Side-chain replacements in a nanobody against an EfeO-type cupredoxin-like protein

The target is an EfeO-type cupredoxin-like domain-containing protein from Methylomonas: MVFSTAALALSPEEEERVKECKRPKFRDFVPEQKAEVDAGTEISFHISHNADPLTVTAEARGEKMKVNVVDKKNFYFVTAKLPPLTPGFARVHVTAKSAESKLESGCLGQDGWLLKIKGEATAKPAEQPAAAQ

The starting binder is a nanobody: QLQLVESGGGLVQAGGSLRLSCTASGSTKTMGWFRQGPGKEREFVAVITIDGGNTYYVDSVKGRFTISRDNAKNTLYLQMNSLKSEDTAVYYCAASYRVSPKRIDYWGKGTRVTVSS

Modelled complex:
């Protein structure tokens, strides 16, 4: 017999972790989604102030970027430079852990956006029609 | 017990530059600089992660101060440019054995920086 009517009943320990696990939020990505950029372009984004700024990561096509974080009054401002990338679309993937999580693995927030690296584009079979061939 | 030894403090005119150094006696995951001005509480200035070299600054020093590290010498630096009178403080080297410390685990004795008008 399958039950389905109760909202998920959390143990007291799970309730405490959920109350304290507020994932960081990311916004204001620059350059904008799908912007055409050169390799090495500086990128930036904002993170909600509940993040731990020392846990911020940014990577594209598996290459990690060195990040610089500045503490603004109500958010963190993050900058990094894109690594050398061949032309085509690249997703910038960003993560940060919450500063106030009691979880050992952290309360991880993640997000990202797509940039187009200038030059001759190559089509990605899974995300675009086959190249104009 | 980890020991942190600061140097490079001194008297400098506004607009000038100064470079602070801090040598650690052992391994750390995060190092940084805090400062305490006259009659004020100790405040965060900048930190760097030892692995990866990620940096984090308070807004008031961004663009003027640069934190860096020489891994071979286990030495932390703070290059301070365009100094202002409000930068006058005792500067403390800080270190943690965690990447993301809730508290600083180790403190140096401090080095005084005085910026004259």
């Amino acid at each position: 017999m399958v039950f389905s009517t109760a909202a998920l009943a959390l143990s007291p320990e799970e309730e405490e972790r959920v109350k304290e696990c507020k994932r960081p939020k990311f916004r204001d990505f620059v350059p904008e989604q799908k912007a055409e950029v050169d390799a090495g372009t500086e990128i930036s984004f904002h993170i909600s102030h509940n993040a731990d700024p020392l846990t911020v990561t940014a990577e594209a096509r598996g290459e990690k970027m060195k990040v610089n974080v500045v503490d603004k009054k109500n958010f963190y401002f993050v900058t990094a430079k894109l690594p050398p990338l061949t032309p085509g679309f690249a997703r910038v993937h960003v993560t940060a852990k919450s500063a106030e999580s009691k979880l050992e693995s952290g309360c991880l927030g993640q997000d990202g956006w797509l940039l187009k690296i200038k030059g001759e584009a190559t089509a990605k079979p899974a995300e675009q029609p086959a190249a104009a061939q | 017990q980890l020991q942190l030894v600061e140097s490079g403090g001194g008297l400098v005119q506004a607009g000038g530059s100064l470079r602070l150094s801090c040598t650690a006696s052992g391994s750390t995951k995060t190092m940084g600089w805090f400062r305490q001005g006259p009659g004020k509480e100790r405040e965060f200035v900048a930190v760097i992660t030892i692995d990866g070299g990620n940096t984090y600054y308070v807004d008031s020093v961004k663009g003027r101060f640069t934190i860096s590290r020489d891994n071979a010498k286990n030495t932390l630096y703070l290059q301070m440019n365009s100094l202002k009178s409000e930068d006058t403080a005792v500067y403390y080297c800080a270190a943690s054995y965690r990447v993301s410390p809730k508290r600083i685990d180790y403190w140096g004795k401090g080095t005084r920086v005085t910026v004259s008008s």

Residues are numbered sequentially along each chain, not by an antibody scheme. All structures here are computed, and every change in binding is a prediction rather than a measurement.

The site on the target comprises a short helical stretch, Pro53 to Thr55, a strand from Val67 to Asp71, and nearby loops. In the starting complex, binder Thr55 and Tyr57 pair with the strand through backbone hydrogen bonds, while binder Val47, Thr49 and Tyr56 rest against target Leu54. Binder Asp59 forms a salt bridge with target Lys72.

The first design combines p.Thr49Met with p.Gly52Asp and is predicted to bind far worse than the start. Binder Thr49 lies against target Leu54, and Gly52 only grazes target Lys66. The variant cannot be placed on the target reliably, so its contacts are unknown. A long methionine might crowd the leucine, or the new carboxylate might be poorly accommodated, but the two effects cannot be separated.

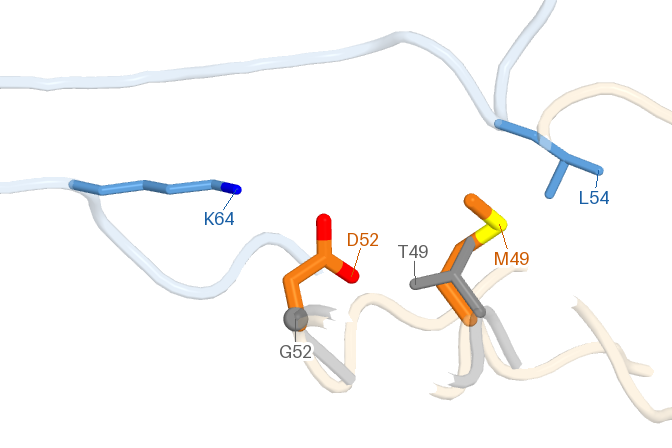
Binder p.Thr49Met and p.Gly52Asp near target Leu54 and Lys64, with old side chains in gray, new ones in orange and target residues in blue. Only one of the repeated predictions is pictured each time, with dashes for its possible hydrogen bonds; only those that persist from model to model count as bonds in the text.

Together, p.Tyr56Asp and p.Ser100Thr are predicted to be severely damaging. The binder's Tyr56 touches target Pro53, Leu54, Val69 and Tyr76 and hydrogen-bonds to Asp71, while its Ser100 hydrogen-bonds to target Asp52. No dependable complex emerges for the variant. An aspartate would plausibly suffer among nonpolar groups and beside another acid, although the threonine may contribute too.

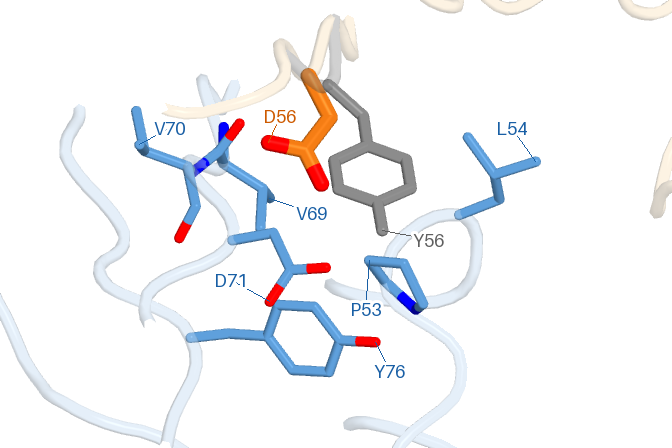
Binder p.Tyr56Asp, laid onto the earlier pose, among target Pro53, Leu54, Val69, Asp71 and Tyr76.

On its own, p.Thr55Trp is predicted to diminish binding greatly. Binder Thr55 makes backbone hydrogen bonds with target Val67 and Val69 and a further bond to Asn68. The tryptophan variant has no well-defined binding mode. Threonine is small and favors strands, and a bulky indole in its place may disrupt the pairing.

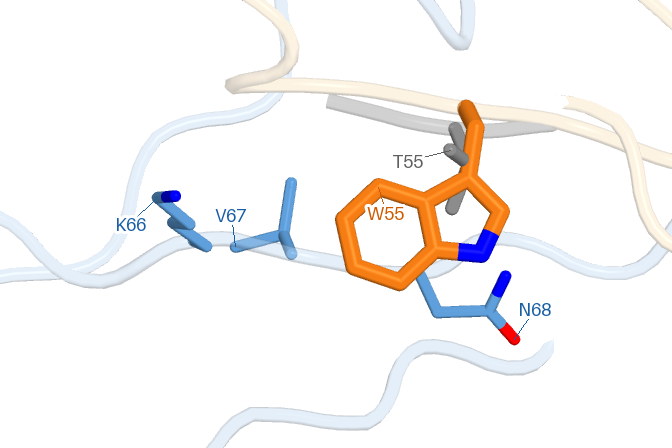
Binder p.Thr55Trp beside target Lys66, Val67 and Asn68.

A design carrying p.Lys102Phe is predicted to bind much worse. Binder Lys102 makes only glancing contact with target Ala99, and the variant's position on the target is uncertain. So faint a contact does not explain so large a loss.

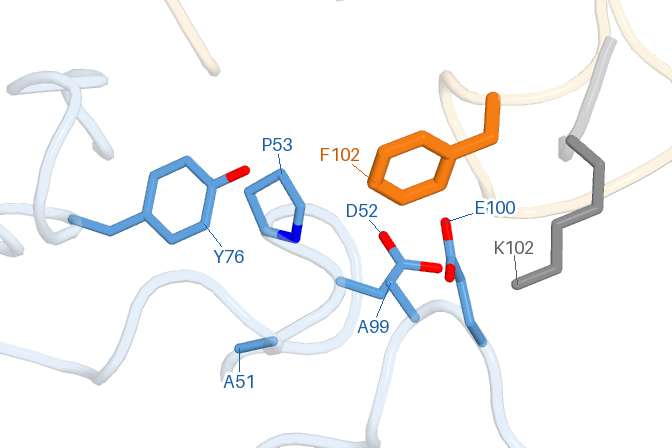
Binder p.Lys102Phe near target Asp52, Pro53, Tyr76, Ala99 and Glu100.

The pair p.Tyr97Leu and p.Pro101Leu is predicted to boost binding, and the variant becomes the working design. Binder position 97 has no persistent contact with the target before or after. At binder position 101, proline scarcely reaches target Leu54, whereas leucine settles against it. This added hydrophobic contact is the likelier source of the gain, though an indirect effect of Leu97 remains possible.

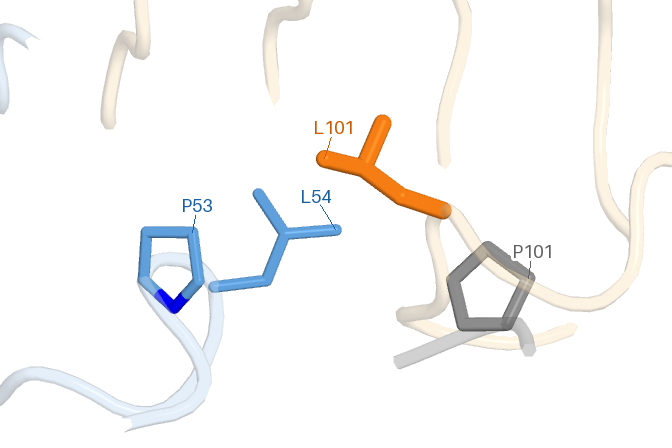
Binder p.Pro101Leu beside target Pro53 and Leu54.

In this background, p.Leu101Gly is predicted to be damaging. Glycine gives up the packing against target Leu54 and merely brushes it and Asp52. Binder Ser100 regains a hydrogen bond to target Asp52, which does not make up the loss. The comparison supports a role for the leucine side chain, and Leu101 stays.

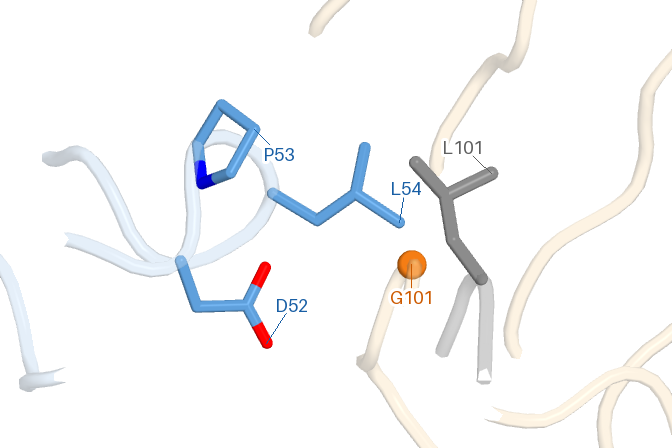
Binder p.Leu101Gly beside target Asp52, Pro53 and Leu54.

With p.Val99Pro and p.Lys102Arg, the nanobody is predicted to bind far worse. In the working design, binder Val99 leans on target Leu54, and binder Lys102 hydrogen-bonds to the backbone of target Ala99. The variant yields no trustworthy arrangement of the two proteins. Proline could distort the loop that carries both contacts, but the arginine may share the responsibility.

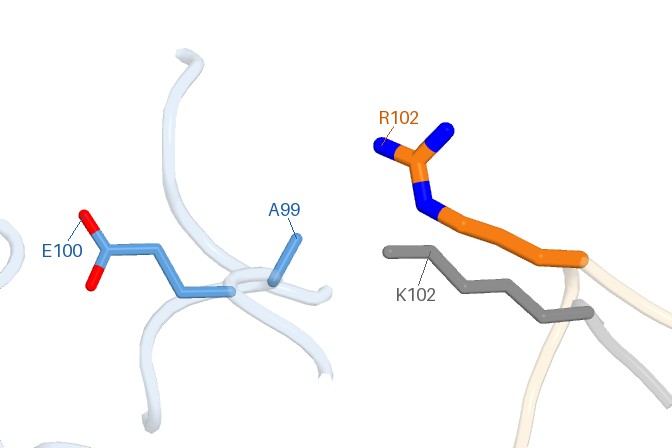
Binder p.Lys102Arg near target Ala99 and Glu100.

The replacement p.Gly52Ile is predicted to be tolerated, leaving binding about the same. Where the binder's glycine skims target Lys66, isoleucine reaches target Lys64. Contact with a flexible lysine at the rim of the site probably contributes little, and the working design keeps its glycine.

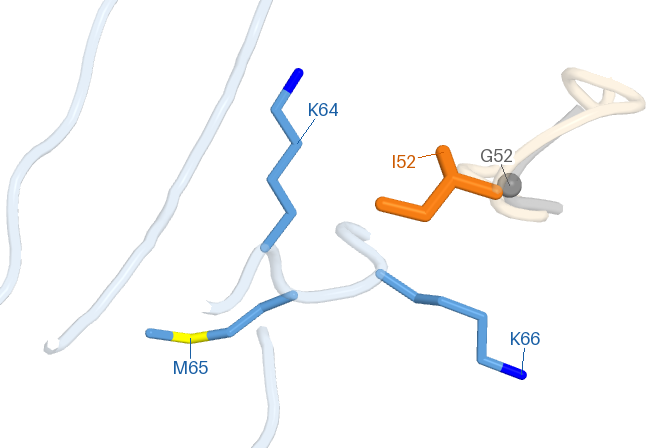
Binder p.Gly52Ile beside target Lys64, Met65 and Lys66.

Combining p.Val47Ile with p.Val99Phe is predicted to diminish binding sharply. Both binder valines touch target Leu54. Ile47 preserves its contact, but Phe99 only grazes target Leu54 and Asp52. Binder Leu101 gains a contact with target Pro53, while binder Lys102 loses its bond to target Ala99. The space around Leu54 may be too confined for one or both larger residues.

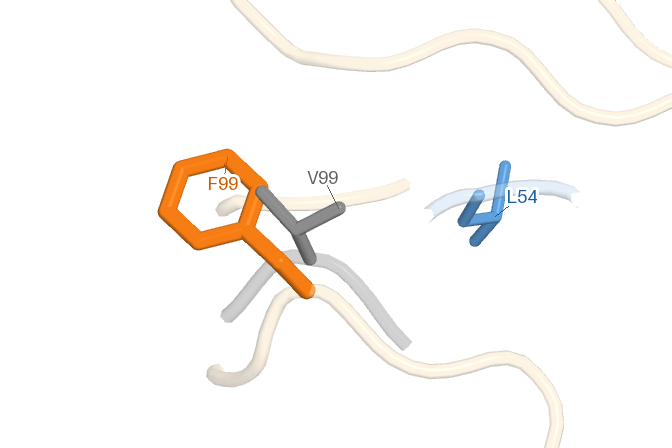
Binder p.Val99Phe beside target Leu54.

The design with p.Val47Tyr and p.Lys102Arg is predicted to bind much worse than the working design. Binder Tyr47 still meets target Leu54, and Arg102 rests against target Ala99 without the lysine's hydrogen bond. Crowding by the ring and loss of that bond are both plausible causes. Arg102 has now appeared in two unfavorable designs, but each time with a partner, so its own effect is unresolved.

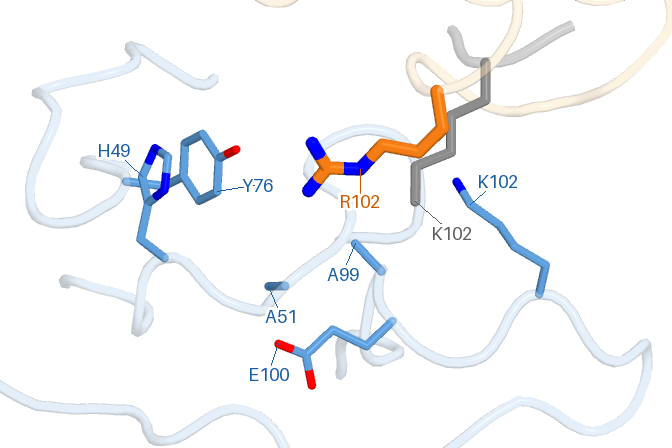
Binder p.Lys102Arg among target His49, Ala51, Tyr76, Ala99 and Glu100.

By itself, p.Tyr56Val is predicted to be advantageous, and it joins the working design. The binder's valine retains the nonpolar contacts with target Pro53, Leu54 and Val69, but gives up those with Tyr76 and Asp71, including the hydrogen bond. Elsewhere, binder Ser100 and the backbone of Leu101 gain hydrogen bonds to target Asp52, Leu101 reaches target Pro53, and binder Lys102 lets go of target Ala99. A compact, strand-favoring side chain may allow the loop bearing Leu101 to sit more snugly against the helix.

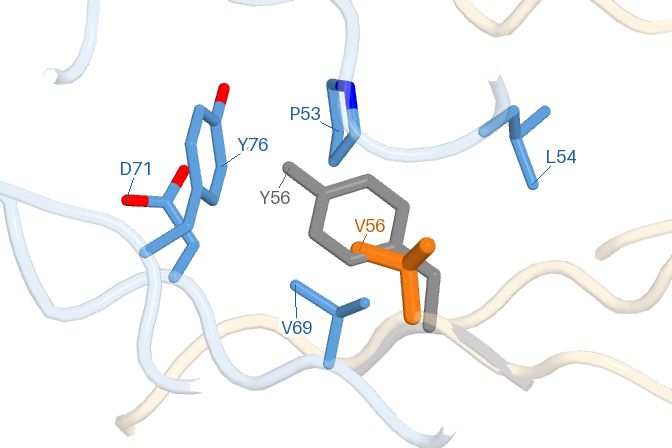
Binder p.Tyr56Val among target Pro53, Leu54, Val69, Asp71 and Tyr76.

The adjacent replacements p.Thr55Tyr and p.Val56Ser are predicted to be highly damaging. Binder Thr55 pairs with the target strand, and binder Val56 bridges that strand and the helix. The variant cannot be positioned with confidence. An aromatic residue at 55 recalls the tryptophan design, and serine at 56 offers little nonpolar surface, so either could account for the loss.

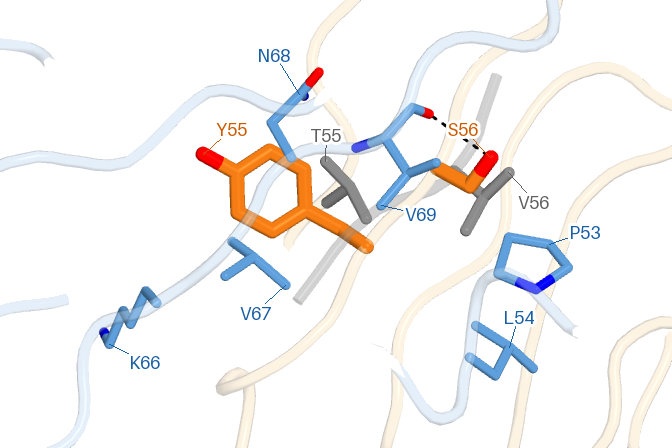
Binder p.Thr55Tyr and p.Val56Ser near target Pro53, Leu54 and Lys66 to Val69.

Pairing p.Thr49Val with p.Val56Tyr is predicted to leave binding essentially unchanged. Binder Val49 presses on target Leu54, which Thr49 now only brushes, and Tyr56 recovers its contacts with target Asp71 and Tyr76. Binder Asn54 gains a hydrogen bond to the backbone of target Val56, and binder Tyr57 touches target Asn68. However, both bonds to target Asp52 disappear, as does the contact of binder Leu101 with target Pro53. Since tyrosine alone is less favorable than valine at 56, Val49 may be compensating. Neither replacement is carried forward.

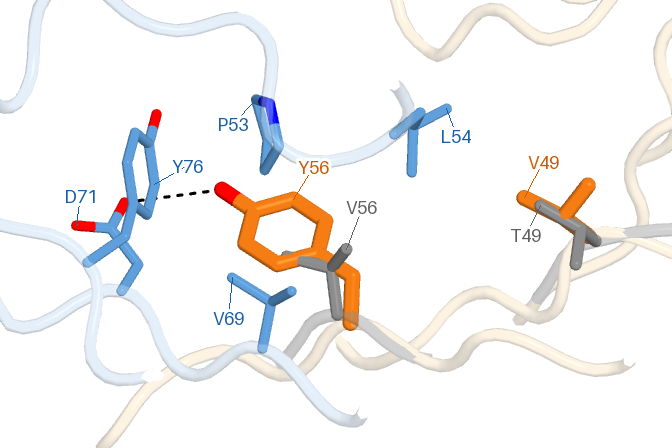
Binder p.Val56Tyr and p.Thr49Val among target Pro53, Leu54, Val69, Asp71 and Tyr76.

With p.Thr30Val, the nanobody is predicted to bind better, and the replacement is kept. Binder residue 30 lies against target Leu54 both before and after. Valine has nearly the shape of threonine, with a methyl in place of the hydroxyl, so the gain probably reflects a better chemical match to the leucine at an existing contact.

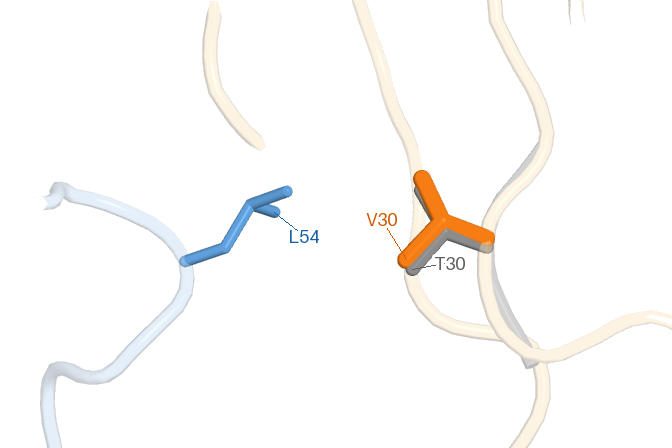
Binder p.Thr30Val beside target Leu54.

Introducing p.Asn54Tyr with p.Leu101Phe is predicted to diminish binding greatly. Binder Asn54 hydrogen-bonds to the backbone of target Val67, whereas Tyr54 bonds to that of target Pro53 and touches target Leu54 and Val67. Binder Phe101 keeps the contacts with the helix and adds a backbone hydrogen bond to target Asp52. Binder Glu43 gains a salt bridge to target Lys73, and binder Thr49 and Val58 meet target Leu54 and Asp71, respectively. Yet binder Val47 leaves Leu54, and binder Thr55 loses its bonds to target Val67 and Asn68. The nanobody appears to shift, with the new contacts failing to repay the weakened strand pairing.

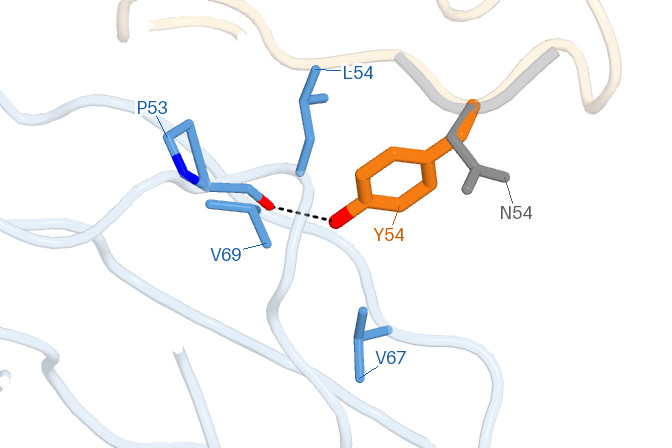
Binder p.Asn54Tyr near target Pro53, Leu54, Val67 and Val69, with the old binder laid onto the new pose.

The best design overall carries p.Thr30Val, p.Tyr56Val, p.Tyr97Leu and p.Pro101Leu. Its interface is modelled with confidence, and it is predicted to bind far better than the start.

Its sequence is: QLQLVESGGGLVQAGGSLRLSCTASGSTKVMGWFRQGPGKEREFVAVITIDGGNTVYVDSVKGRFTISRDNAKNTLYLQMNSLKSEDTAVYYCAASLRVSLKRIDYWGKGTRVTVSS

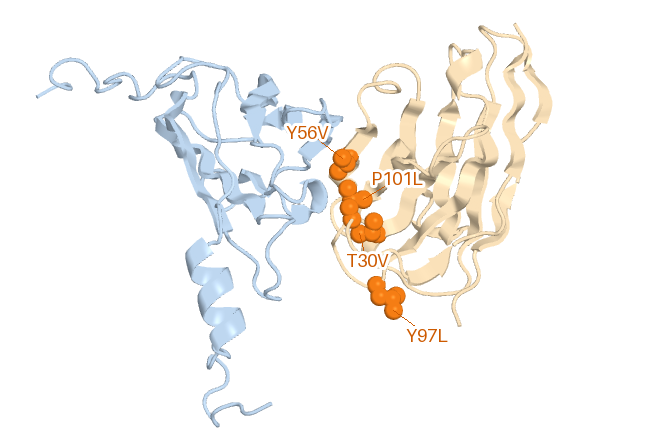
The whole final complex, with the target in pale blue, the binder in pale orange and the side chains that differ from the start as orange spheres.

The predictions favor a binder that surrounds target Leu54 with aliphatic side chains of modest size: valine at binder positions 30, 47, 56 and 99, and leucine at 101. They also favor intact backbone pairing with the target strand from Val67 to Asp71, supplied by binder Thr55, Tyr57 and Asp59 and supported by Asn54. Polar side chains complete the interface, with binder Asp59 facing target Lys72, Ser100 bonding to target Asp52, and Lys102 reaching the backbone of target Ala99 and Ser101.

The clearest things to avoid in the binder are tryptophan at 55, phenylalanine at 102 and glycine at 101, each predicted to be damaging alone. Larger residues at 47, 54, 99 or 101, methionine at 49, small polar residues at 56, proline at 99 and arginine at 102 are suspect, although they appear only in paired replacements. On this target, close nonpolar fit and undisturbed strand pairing are predicted to matter more than added bulk or extra contacts at the rim.